# Tuning a nanobody against a Pontiella GAF domain

The target was a GAF domain-containing protein from Pontiella.

Target sequence: MLTYLNASSIATPNWIGWNMSKNKTMDTKCLLEALSSIASKLCSSNGEEALYEILSTLGIAVGVDRTYLFDFTITADGNLIASQRAEWVEVGQERQIANPELQNFDMEASGFSDWNERMLAGEVIASLTSHLPAAQQEVLREKQGILSIVFVPVFSKGKLWGAIGYDDCSTEREWKHEEIEALRIASSIVGVLCYES

Starting nanobody, numbered sequentially along the chain: QVQLVESGGGLVQAGGSLRLSCAASGRTSSIYAMGWFRQAPGKERDIVAAIITGIGFTYYADSVKGRFTISRDNAKNTVYLQMNSLKPEDTAVYYCNARSPDPETLENEASWGQGTQVTVSS

The predicted pose of the binder on its target:
Amino acid sequence: MLTYLNASSIATPNWIGWNMSKNKTMDTKCLLEALSSIASKLCSSNGEEALYEILSTLGIAVGVDRTYLFDFTITADGNLIASQRAEWVEVGQERQIANPELQNFDMEASGFSDWNERMLAGEVIASLTSHLPAAQQEVLREKQGILSIVFVPVFSKGKLWGAIGYDDCSTEREWKHEEIEALRIASSIVGVLCYES
Amino acid sequence: QVQLVESGGGLVQAGGSLRLSCAASGRTSSIYAMGWFRQAPGKERDIVAAIITGIGFTYYADSVKGRFTISRDNAKNTVYLQMNSLKPEDTAVYYCNARSPDPETLENEASWGQGTQVTVSS
Repeated sequence: MLTYLNASSIATPNWIGWNMSKNKTMDTKCLLEALSSIASKLCSSNGEEALYEILSTLGIAVGVDRTYLFDFTITADGNLIASQRAEWVEVGQERQIANPELQNFDMEASGFSDWNERMLAGEVIASLTSHLPAAQQEVLREKQGILSIVFVPVFSKGKLWGAIGYDDCSTEREWKHEEIEALRIASSIVGVLCYES
Repeated sequence: QVQLVESGGGLVQAGGSLRLSCAASGRTSSIYAMGWFRQAPGKERDIVAAIITGIGFTYYADSVKGRFTISRDNAKNTVYLQMNSLKPEDTAVYYCNARSPDPETLENEASWGQGTQVTVSS
């Protein structure tokens, strides 16, 4: 049902998400409470089992349509090869976890080479997708319906391990500095969970 | 499939309290979040409060913060909404919601209760 409705169609009548009716902006107090809950859970239990609940908590607190975790393989010349490891989506949003194009995604070959240096430097990428280069809009906006994105590097033991992404597919939402800093804290907490087995 | 049954609605004077209950049955082990929505006549259904079941994170709409408290009894698969300091603008049908992945498609699905009426008289 959902897959035959294109991007120009209104959402199906039975779709009701946590953030659907209000185009909600992030409340920084709410996000701090979410971070506190995540940290408390991770101090008391196996963090690997909580990853889905962490992503759903972040997604609800931030008020976005998708949250997801990518891992990176870093090539000798600094290119990132990204694969989606985990995902939460709001009800009525299309999942991307089974999308083969998001496995072994070559950042440079796909037109994202400027993201390589930024991720390695620990920079958060936050943007409306309409402001991104055309090749990036094709991947993010045209193919995935993303209108606004935050992509936050995750470091583990001092090395870039991956990234947490936040997609708003419903509104062209701007991101405040304090929101971005809180999401940076979330990535630091998740980075503690990323350990070799 | 998850079935949800709400109870505890009714008529109450402004400033009063009510406690809503929502009992979940069926395939409850995969529920990762539960919550309450409300719909006043002629308005869209809006979120009131939510809880992430394992992690325990709670979310509240601005209009109810400090007055409403969501909680969950995991042993009974029941979520509660304690509503204090009720106002006439809280008048609505209150719906319980549960979120779980579909076991076949892995898409997140919402289950809804039948709704329970809350009427706050001034």

All structures and outcomes here are a structural model's predictions, plausible but unverified by experiment.

## Round 1: F57→N and R99→M

The starting nanobody was the first template. Its F57, in CDR2, packed against the target's helical C30, E33, A34 and T57. Its R99, in CDR3, touched target W18 and V91 and formed a salt bridge with E90.

Introducing both substitutions sharply lowered predicted binding, and no reliable pose emerged. Losing the ring, the charge pair or both may have been responsible.

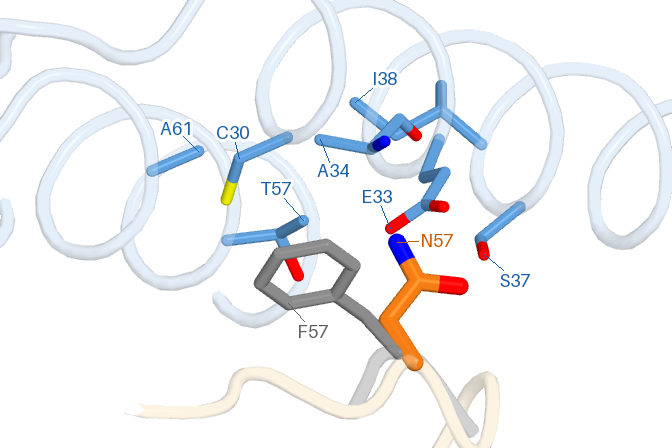
F57→N overlaid on the template's pose near target C30, E33, A34 and T57, with the old side chain gray, the new one orange and target residues blue. Each close-up shows one of several predicted models, with close polar atoms joined by dashes; the text counts only contacts that most of the models share.

## Round 2: F57→M and Y59→G

Beside the binder's F57, Y59 lay against target C30 and I60.

All told, the variant was predicted to bind far more weakly and could not be placed with confidence. A flexible methionine and a glycine were probably poor stand-ins for two aromatic rings.

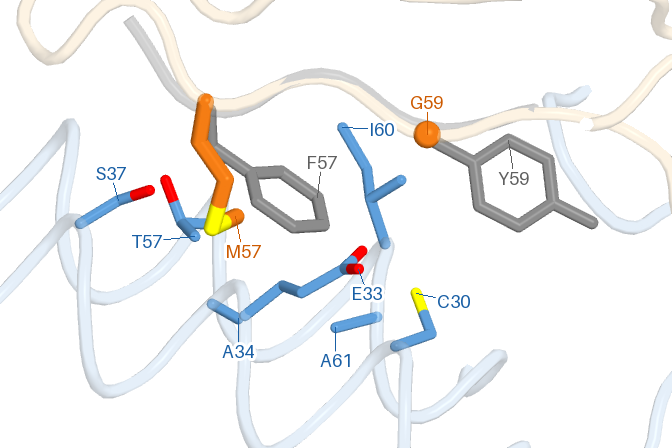
F57→M and Y59→G overlaid on the template's pose near target C30, T57 and I60.

## Round 3: N97→M and N108→Y

In CDR3, N97 grazed target W18, while N108 hydrogen-bonded to target Y52 and the backbone of V89.

With these changes, modelled binding fell steeply and the pose became uncertain. Tyrosine may have been too long to reproduce the small amide's bonds.

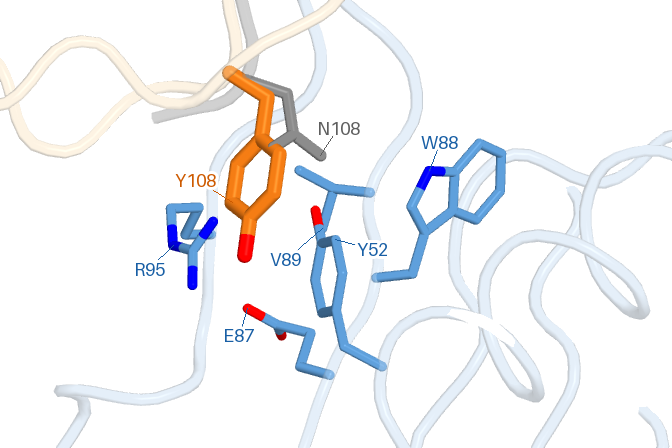
N108→Y overlaid on the template's pose near target Y52, W88 and V89.

## Round 4: Y32→T and G35→S

In CDR1, Y32 packed on target Y52, S56 and W88 and hydrogen-bonded to W88. The binder's G35 made no consistent contact.

The predicted interaction lost much of the template's strength, with no dependable pose. Threonine likely could not fill the ring's space, though serine might also have disturbed the nanobody's fold.

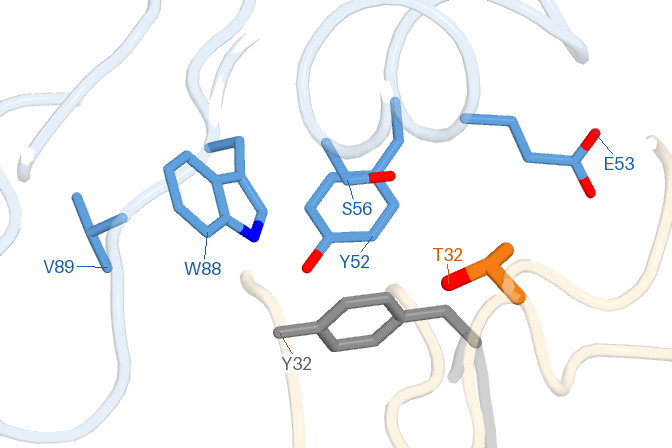
Y32→T near target Y52, S56 and W88.

## Round 5: G54→K and Y59→G

The backbone of CDR2's G54 hydrogen-bonded to target K41 and E53, and Y59 touched target C30 and I60.

Introducing this pair greatly reduced expected binding and left the placement unresolved. Lysine could in principle pair with E53, but the loop may have needed glycine's flexibility or the ring at 59.

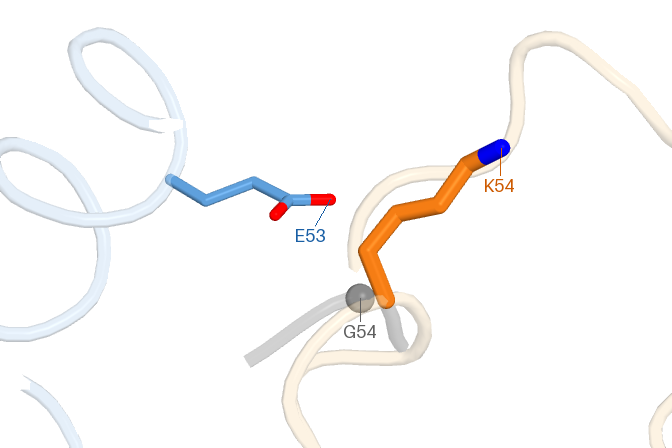
G54→K overlaid on the template's pose near target E53.

## Round 6: N97→F and R99→W

The binder's N97 only brushed target W18, whereas R99 reached W18, E90 and V91.

Overall, the variant bound far more weakly in the model, which found no convincing pose. Two large rings so close together may have crowded the interface.

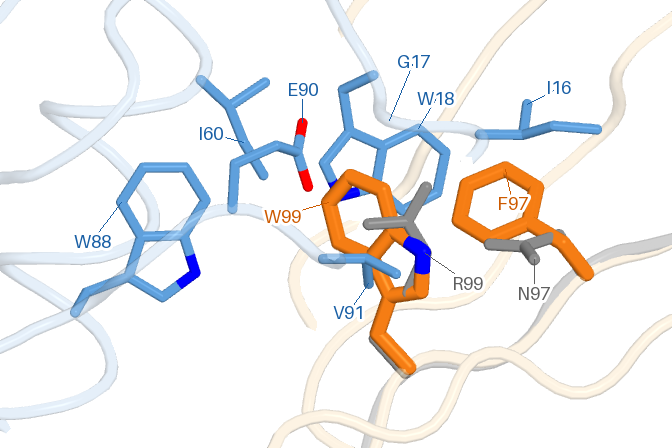
N97→F and R99→W overlaid on the template's pose near target W18, E90 and V91.

## Round 7: R99→L and N108→W

The binder's R99 paired with target E90, and N108 bonded to target Y52 and V89.

When both were replaced, predicted binding dropped heavily and no trustworthy pose remained. As in round 3, a bulky ring at 108 was a plausible culprit, though it was not tested alone.

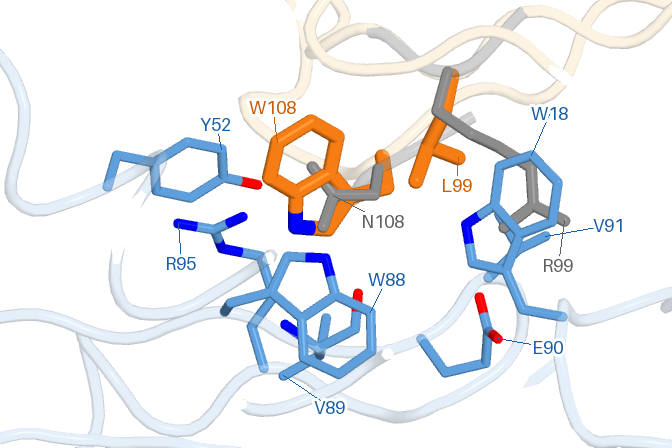
R99→L and N108→W overlaid on the template's pose near target Y52, V89 and E90.

## Round 8: A50→Q and Y59→W

In CDR2, A50 rested on target W18, and Y59 on target C30 and I60.

The modelled interaction gained strength, and this variant became the template. The pose shifted, with Q50, W59 and F57 all packing on target I60. The binder's R99 gained a hydrogen bond to the backbone of target V89, while Y32 lost its bond to target W88. Fuller burial of the hydrophobic I60 may explain the gain.

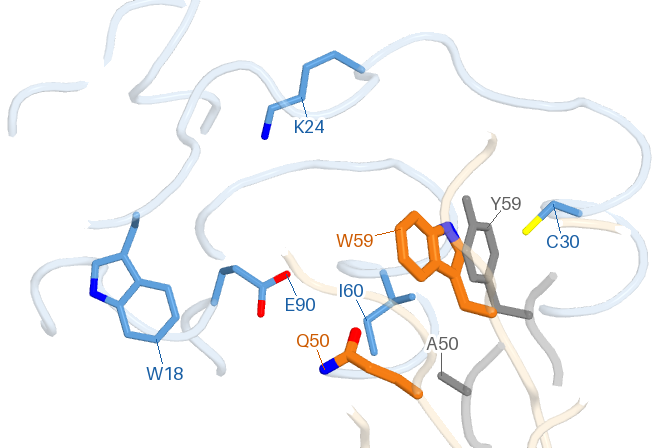
A50→Q and Y59→W near target W18, C30 and I60.

## Round 9: Y32→Q and R99→H

In the new template, Y32 packed on target Y52, S56 and W88. R99 touched target V91 and bonded to the backbone of V89.

Introducing these substitutions cut predicted binding severely. The pose moved, Q32 kept only Y52, and H99 scarcely reached V91. The binder's F57 also slipped off target C30 and I60, so the lost packing apparently spread beyond the substituted sites.

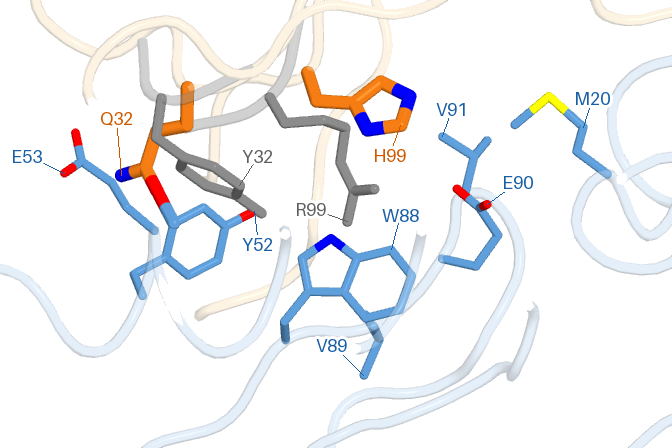
Y32→Q and R99→H near target Y52, W88, V89 and V91.

## Round 10: W59→Y and P101→I

The binder's W59 sat on target I60, and CDR3's P101 on target Y52.

All told, the variant was expected to bind much more weakly. Y59 touched both C30 and I60, but I101 barely met Y52. The binder's Y32 left target Y52, Q50 left I60, and binder D62 approached the like-charged target D27. Either proline's rigidity or tryptophan's bulk may have been holding the fit together.

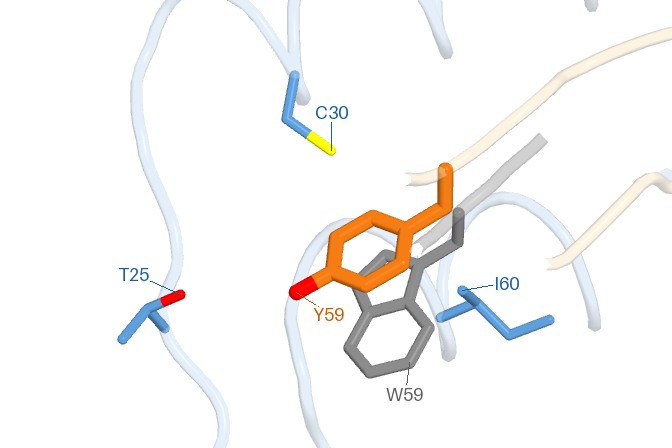
W59→Y near target C30 and I60.

## Round 11: R99→L and E107→G

The binder's R99 contacted target V89 and V91, while E107, also in CDR3, lay against target R95.

With this pair, predicted binding went up, and the variant became the template. L99 kept the V91 contact, and G107 lightly touched target Y52 and E87. The binder's N97 now packed on V91, Y32 reached target E53, and Q50 hydrogen-bonded to target E90.

Leucine suits a nonpolar partner like valine, and glycine may have let CDR3 settle differently. R99→L had also appeared in round 7, so its value probably depended on the surrounding residues.

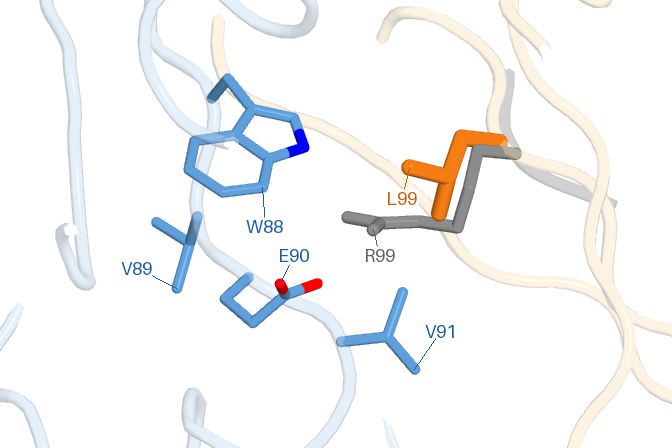
R99→L near target V89, E90 and V91.

## Round 12: F57→T and G107→I

The binder's F57 now covered target C30, E33, A34, T57, I60 and A61, while G107 skimmed Y52 and E87.

The computed interaction lost a great deal of strength, and the pose was unreliable. Threonine was probably too small for that patch, and isoleucine may have constrained CDR3.

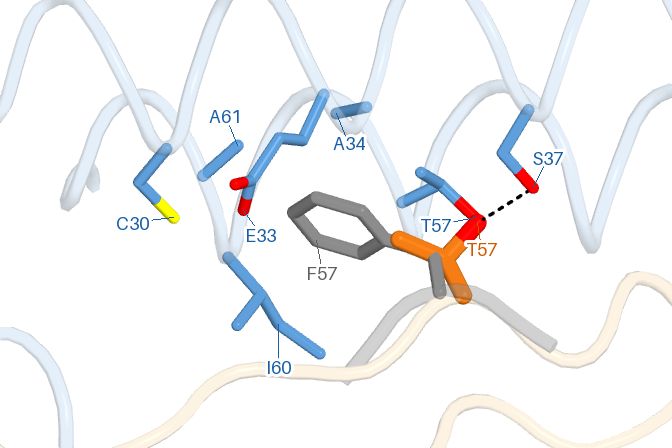
F57→T near target C30, A34, T57 and I60.

## Round 13: F57→G and L99→G

The binder's F57 spanned the target's helical patch, and L99 packed on target V91.

Introducing both glycines drastically lowered modelled binding, leaving no credible pose. Hydrophobic packing was likely stripped from two separate sites at once.

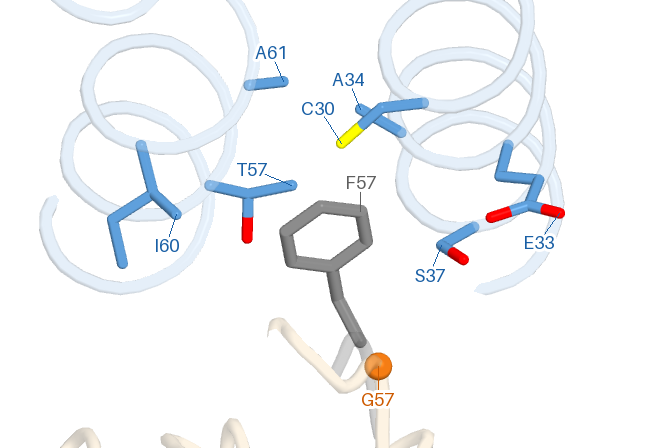
F57→G overlaid on the template's pose near target C30, A34, T57 and I60.

## Round 14: Q50→A and G107→E

These substitutions restored two starting residues. The binder's Q50 had contacted target I60 and E90, and G107 had grazed Y52 and E87.

In all, the variant was predicted to bind far more weakly, without a settled pose. W59 and L99 were apparently insufficient without Q50, G107 or both.

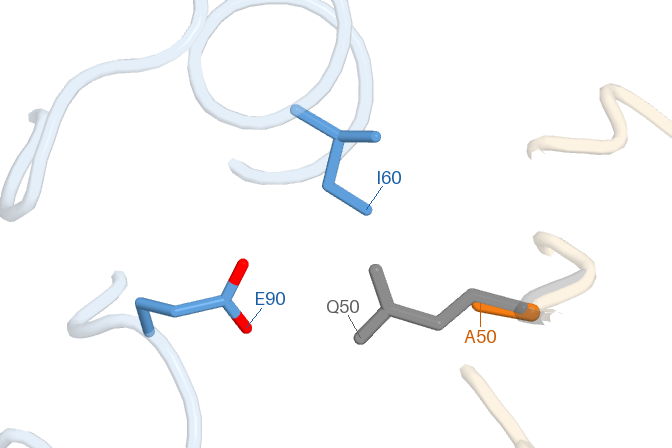
Q50→A overlaid on the template's pose near target I60 and E90.

## Round 15: I52→G and F57→Y

In CDR2, I52 packed on target E53, S56 and T57, next to the patch covered by F57.

With these changes, expected binding went down, though less steeply than in the other losses. The pose shifted and G52 hardly touched E53. Y57 kept most of the patch and hydrogen-bonded to the backbone of target C30, but left I60. New CDR2 hydrogen bonds to target E53 and S56 apparently could not offset the lost packing and Q50's broken bond to E90.

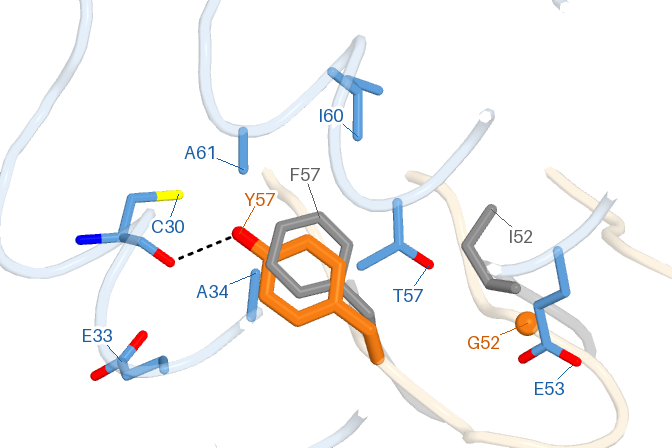
I52→G and F57→Y near target C30, E53, T57 and I60.

## Round 16: Y32→V and G107→A

The binder's Y32 packed on target Y52, E53, S56 and W88, while G107 made only glancing contacts.

The predicted interaction lost considerable strength against the template. V32 retained only E53, and A107 lay against target R95 and I97. The binder's N97 and L99 both left target V91, suggesting that CDR3 had rearranged.

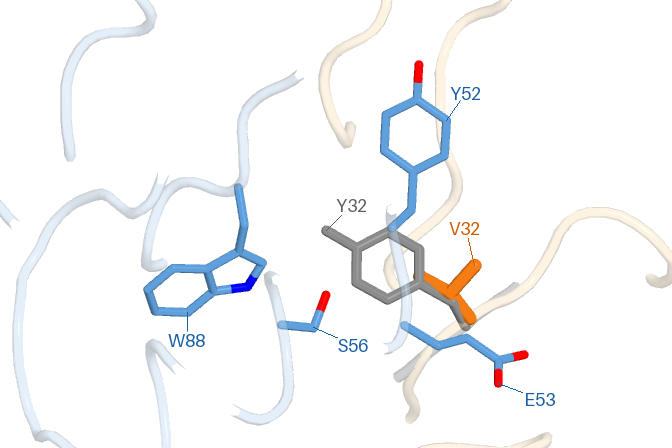
Y32→V near target Y52, E53, S56 and W88.

## What the predictions favor

The best design came from round 11 and carried A50→Q, Y59→W, R99→L and E107→G. It was predicted to bind far better than the start, with a confidently modelled interface.

Final sequence: QVQLVESGGGLVQAGGSLRLSCAASGRTSSIYAMGWFRQAPGKERDIVAQIITGIGFTWYADSVKGRFTISRDNAKNTVYLQMNSLKPEDTAVYYCNALSPDPETLGNEASWGQGTQVTVSS

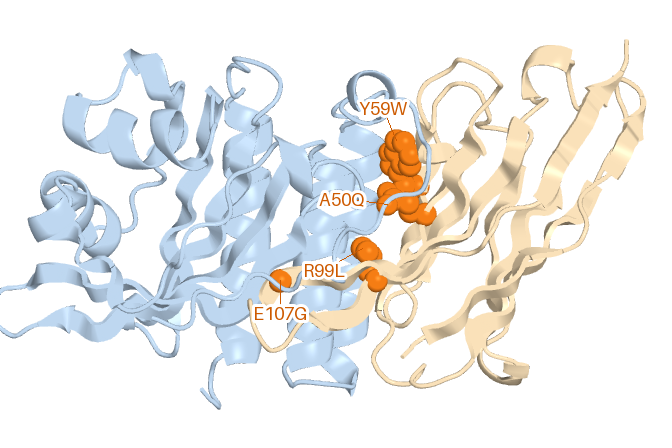
The final complex, with the target pale blue, the binder pale orange and side chains that differ from the start as orange spheres.

Substitutions always came in pairs, so preferences at single positions are inferences. The predictions favor aromatic rings at two binder sites: F57 on the target's helical patch from C30 to A61, and Y32 against target Y52 and W88. Every variant that replaced either fared worse.

Around target I60, they favor a large ring at binder position 59 and a glutamine at 50 that can also bond to target E90. Near target E53, they favor keeping the binder's nonpolar I52 and backbone-bonding G54. The binder's I55 also packed there, and framework residues F37, R45 and W112 met target W18, but none of these four was varied.

In CDR3, the favored combination is a modest hydrophobic L99 on target V91, P101 on target Y52, a flexible G107, and a small polar N108 bonding to the backbone of target V89. The changes to avoid are shrinking the aromatic anchors, stripping CDR2 side chains to glycine, and putting bulky residues at binder positions 97 or 108.